User: A phenylalanine near the C-terminus of S100-B from Anatidae sits among the loops of this antibody Fv. How do replacements in the antibody affect the interface?

Target: MSELEKAMIAVIDAFHQYSGKEGDKHKLKKSELKELINNELTHFLGEIKDQETVDKVMEALDSNGDAECDFQEFVAFIAMVTAACHEFFEHE

Starting Fv: VH: EVKLQESGPGLVAPSQSLSITCTVSGFSPTVGKINWVRQPPGKGLEWLGMIRSDGSTDYNSALKSRLSISKDNSKSQVFLKMNSLQTDDTARYYCARLSISRGGIVHEYWGQGTSVTVSS VL: DIELTQSPASLAVSLGQRATISCRASKSLDPLSTLGMFWYQQKPGQPPKLLIYLRAMRVSGVPDRFWGSGSGTDFTLNIHPVEEEDAATYYCQHRPKSSITFGAGTKLEIK

Reply: That residue, target F88, lies between a hydrophobic patch around F44 and L45 and an acidic tail carrying E90 and E92. All structures and outcomes here are computed predictions, with no laboratory measurement behind them.

Numbering is sequential along each chain, not an antibody scheme, and residues without a chain label are the target's. Each mutant is compared with the baseline, the best design so far.

User: Is binding preserved with light-chain T34N and L35I?

Reply: Preserved and improved, the prediction says. Light-chain T34 only grazes F44 and L45, whereas asparagine hydrogen-bonds to the L45 backbone. The isoleucine keeps leucine's contacts with F44 and C85 and adds L45 and F88. Either the amide's reach or the differently branched hydrocarbon could help. Both enter the baseline.

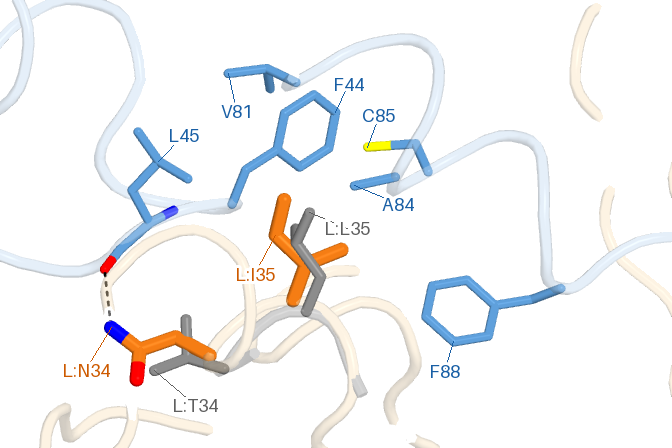
Light-chain L35I and T34N near F44, L45, C85 and F88, with old side chains gray, new ones orange and target residues blue. In every panel, a dashed line is a polar contact in that particular model; the description keeps to bonds found in a majority of the models.

User: Does heavy-chain R97Y with light-chain R55W weaken or strengthen the grip?

Reply: It greatly weakens the predicted grip. In the baseline, heavy-chain R97 rests against E90, and light-chain R55 hydrogen-bonds to the backbone of T42 and H43. Aromatic rings may replace these arginines poorly, but the mutant cannot be placed reliably, so its contacts are unknown.

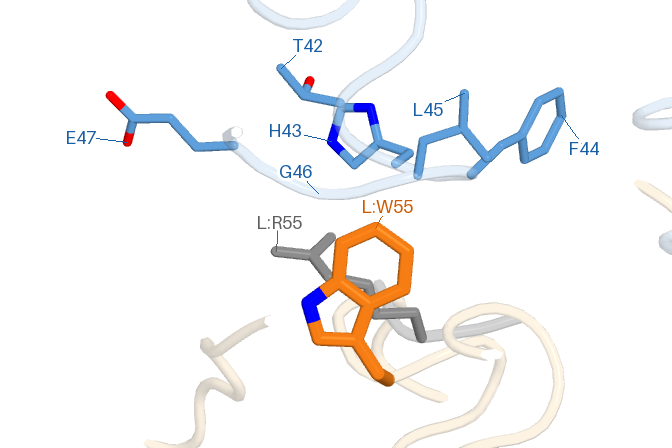
Light-chain R55W beside target T42 through E47.

User: Should heavy-chain F27R with light-chain G36L bind worse than the baseline?

Reply: Yes, it is expected to bind far worse. Heavy-chain F27 has no consistent target contact, and light-chain G36 just brushes F88. No dependable complex emerges for the mutant, so disturbed loop support or crowding is only a guess.

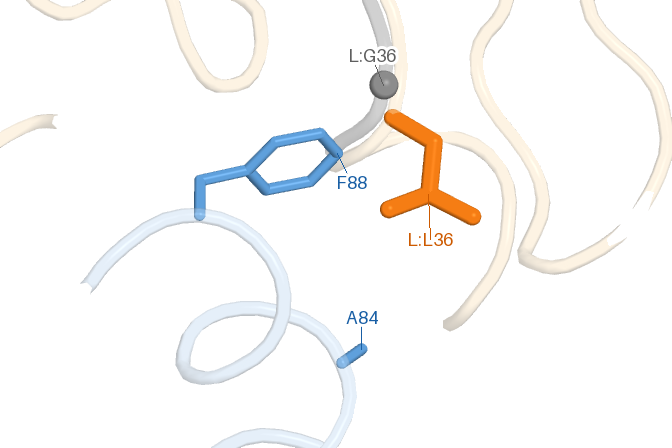
Light-chain G36L near target A84 and F88.

User: Are light-chain Y53W and K97R bad news for binding?

Reply: Yes, predicted binding is weaker. The tryptophan lies against F89 as tyrosine does, and the arginine keeps lysine's salt bridge to E87. These contacts don't explain the decline.

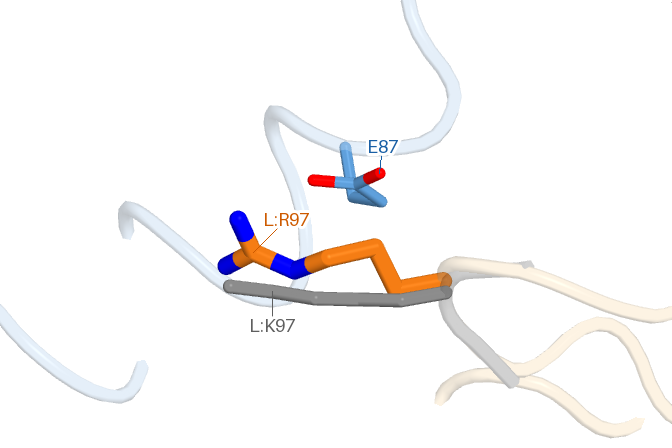
Light-chain K97R beside target E87.

User: Assume heavy-chain V106L and light-chain R55V are introduced. Does binding drop?

Reply: Yes, it is predicted to drop sharply. Heavy-chain V106 touches F89 in the baseline, while the mutant's placement is uncertain. A valine side chain cannot donate the hydrogen bonds of light-chain R55, a plausible cause, though the leucine may contribute.

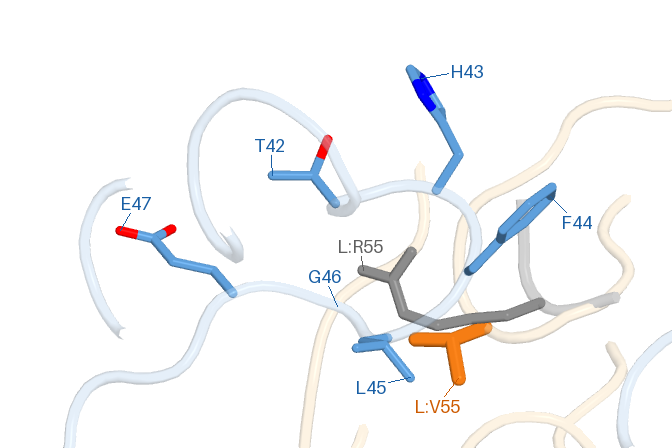
Light-chain R55V beside target T42 through E47.

User: Does binding survive heavy-chain R102T with light-chain L32F?

Reply: Modelled binding is greatly reduced. The threonine skims H91, where arginine has no lasting contact. The phenylalanine keeps leucine's contacts with M80 and V81 and adds F77. Touching more need not mean fitting better, but the cause is unclear.

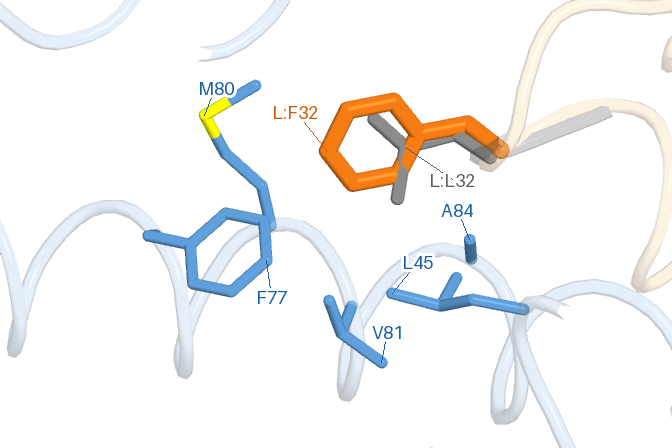
Light-chain L32F near target F77, M80 and V81.

User: Do heavy-chain G32H and light-chain P31L loosen or tighten the grip?

Reply: They tighten it in the prediction. Where glycine hardly reaches E90, histidine packs against it and hydrogen-bonds to both it and the H91 backbone. The leucine keeps proline's contact with L45 and trades T53 and V57 for I48, a suitably hydrophobic partner.

Nearby, heavy-chain S99 gains a hydrogen bond to E90 and heavy-chain I100 a backbone bond to F88, while heavy-chain K33 and S53 lose bonds to E87 and E90 respectively. Both replacements join the baseline.

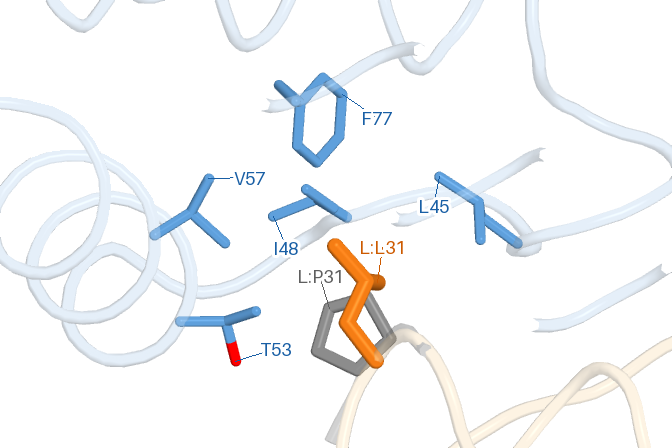
Light-chain P31L among target L45, I48, T53 and V57.

User: Should light-chain R55Y alone bind worse than this baseline?

Reply: Yes, far worse, by prediction. Tyrosine lies against F44 and G46 but loses arginine's hydrogen bonds to the T42 and H43 backbone. Arginine probably suits the carbonyls exposed at this helix end, which also fits the tryptophan and valine mutants.

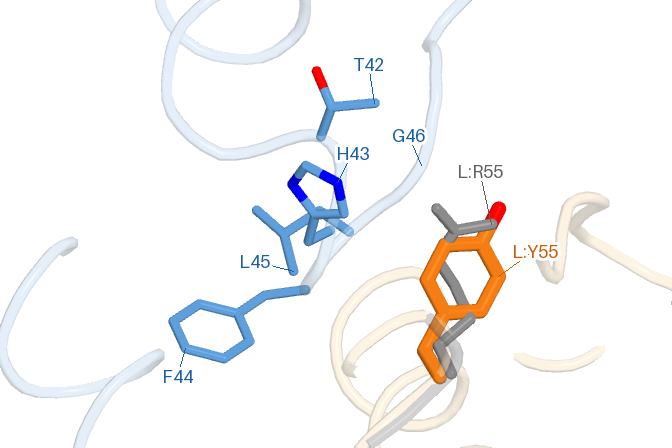
Light-chain R55Y beside target T42 through G46.

User: Is light-chain N34T with G36R bad news?

Reply: Yes, very bad for computed binding. Restoring threonine removes the bond to the L45 backbone. Arginine, replacing a glycine that grazes F88, forms a salt bridge with E87, yet the heavy-chain S99 bond to E90 and heavy-chain I100 bond to F88 disappear. Either replacement could be responsible.

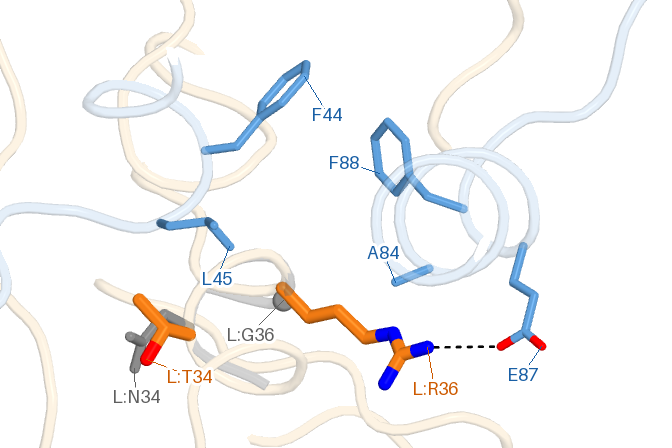
Light-chain N34T and G36R near target F44, L45, E87 and F88.

User: Suppose light-chain G36A and R95N go in. Does binding fall?

Reply: No, it is predicted to stay about level. Alanine brushes F88 as glycine does, and asparagine takes over arginine's packing against that ring. Heavy-chain contacts with the acidic tail shift, with both gains and losses. The baseline stays.

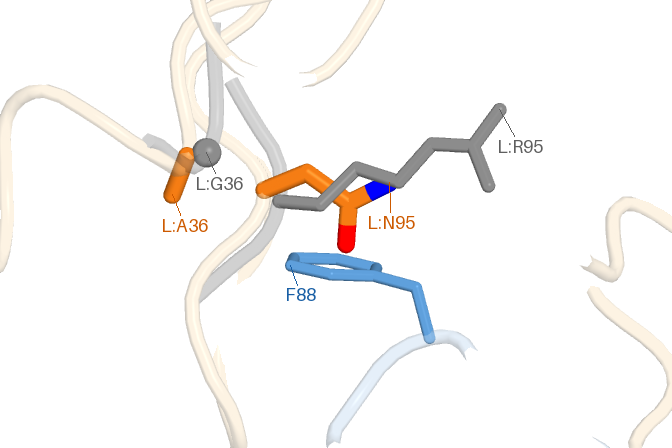
Light-chain R95N and G36A around target F88.

User: Is binding preserved in the light-chain P96D mutant?

Reply: Yes, and predicted to improve. Proline has no stable contact, aspartate only grazes F88, and heavy-chain V31 now meets E92. With so little direct contact, the benefit may come from a change in loop shape. This becomes the baseline.

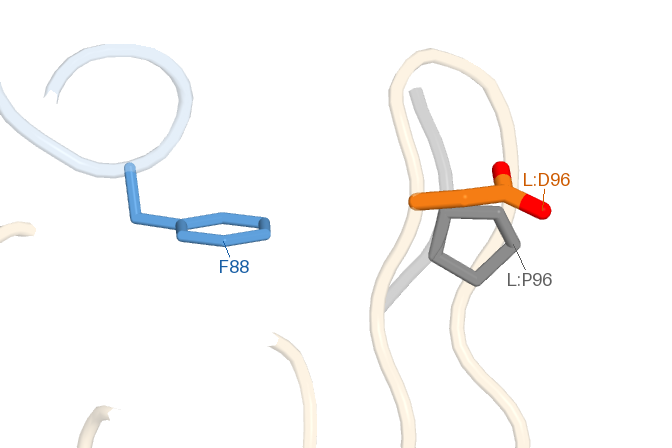
Light-chain P96D near target F88.

User: Does heavy-chain I100M with light-chain N34W weaken or strengthen the hold?

Reply: It weakens the modelled hold severely. Methionine keeps isoleucine's backbone bonds to F88 and E90 and its packing against F88 and F89. Tryptophan reaches T53 but gives up the L45 backbone bond. That loss is the likelier cause, echoing the light-chain N34T mutant, though neither mutant isolates it.

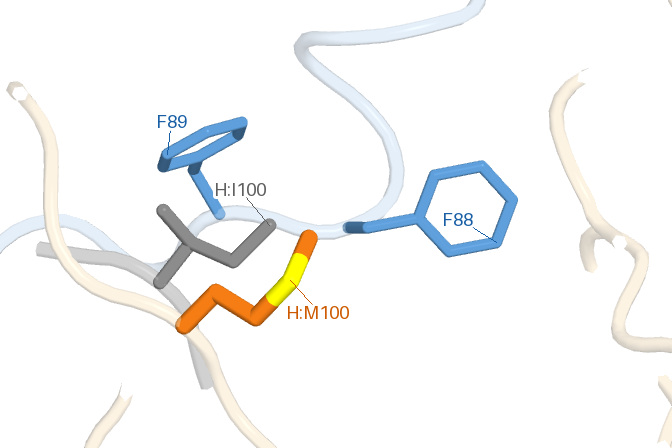
Heavy-chain I100M beside target F88 and F89.

User: Should light-chain R95P bind worse than the baseline?

Reply: Yes, it is expected to bind much worse. Proline still touches F88, so contacts don't explain it. Since asparagine is tolerated here in a paired mutant, proline's constrained backbone may matter more than the lost charge.

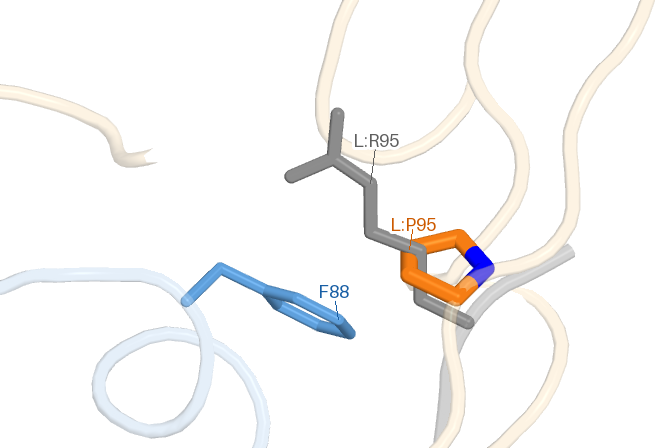
Light-chain R95P beside target F88.

User: Is light-chain G36Q bad news for binding?

Reply: Yes, predicted binding declines. Glutamine presses against F88, which glycine scarcely reaches, while light-chain L54 loses contact with F44. Space seems limited: the alanine mutant holds level, whereas those carrying leucine, arginine or glutamine here all fall.

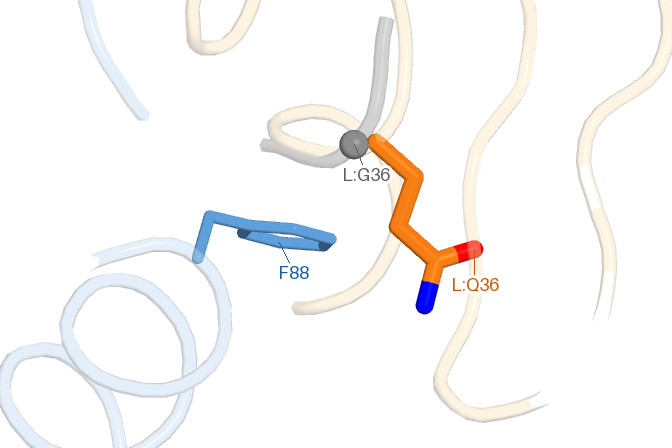
Light-chain G36Q beside target F88.

User: Assume heavy-chain H32G is introduced. Does binding drop?

Reply: No, it is predicted to stay roughly level. Histidine's hydrogen bond and packing with E90 go, but heavy-chain K33 regains the E87 backbone and heavy-chain L98 meets F88 and F89, perhaps compensating. This suggests light-chain P31L matters more in the earlier pair. The baseline keeps histidine.

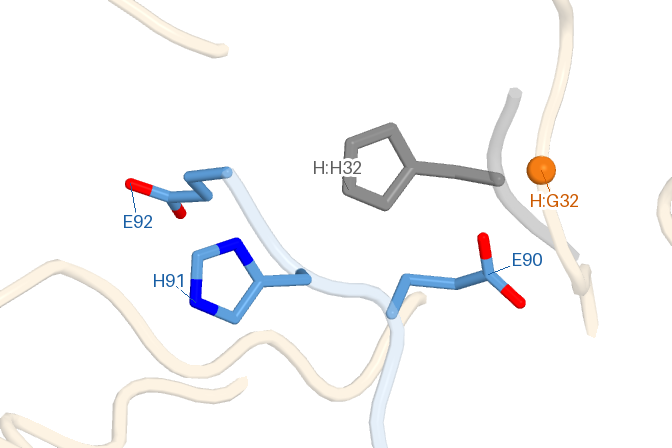
Heavy-chain H32G near target E90, H91 and E92.

User: Which design is best overall?

Reply: The one carrying heavy-chain G32H and light-chain P31L, T34N, L35I and P96D. It is predicted to bind far better than the start, with a confidently modelled interface.

Its sequence: VH: EVKLQESGPGLVAPSQSLSITCTVSGFSPTVHKINWVRQPPGKGLEWLGMIRSDGSTDYNSALKSRLSISKDNSKSQVFLKMNSLQTDDTARYYCARLSISRGGIVHEYWGQGTSVTVSS VL: DIELTQSPASLAVSLGQRATISCRASKSLDLLSNIGMFWYQQKPGQPPKLLIYLRAMRVSGVPDRFWGSGSGTDFTLNIHPVEEEDAATYYCQHRDKSSITFGAGTKLEIK

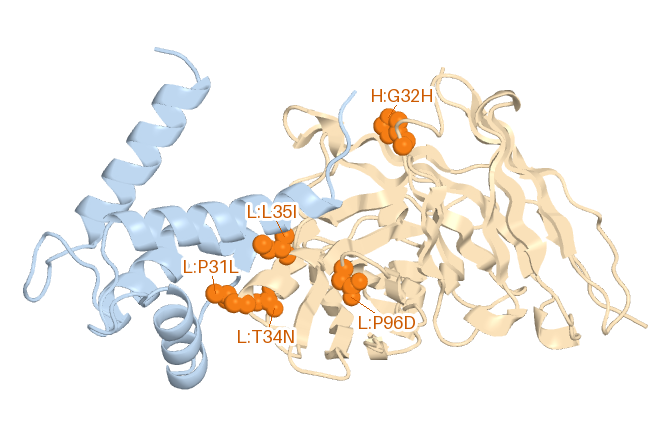
The final complex, with the target pale blue, the binder pale orange and side chains that differ from the start as orange spheres.

User: What does this target want from a binder?

Reply: The predictions favor aliphatic side chains at light-chain 31, 32, 35 and 54, covering the hydrophobic surface formed by F44, L45, I48, M80, V81 and C85. Along its edge, they favor hydrogen bonds to the target backbone: from light-chain R55 to T42 and H43 and, less certainly, from light-chain N34 to L45. Heavy-chain I100 holds the tail through backbone bonds and packing against F88 and F89, while histidine at heavy-chain 32 appears optional.

Near F88, they favor a small residue at light-chain 36 and aspartate over proline at light-chain 96. They argue against replacing light-chain R55, putting proline at light-chain 95, or adding bulk merely to gain contacts.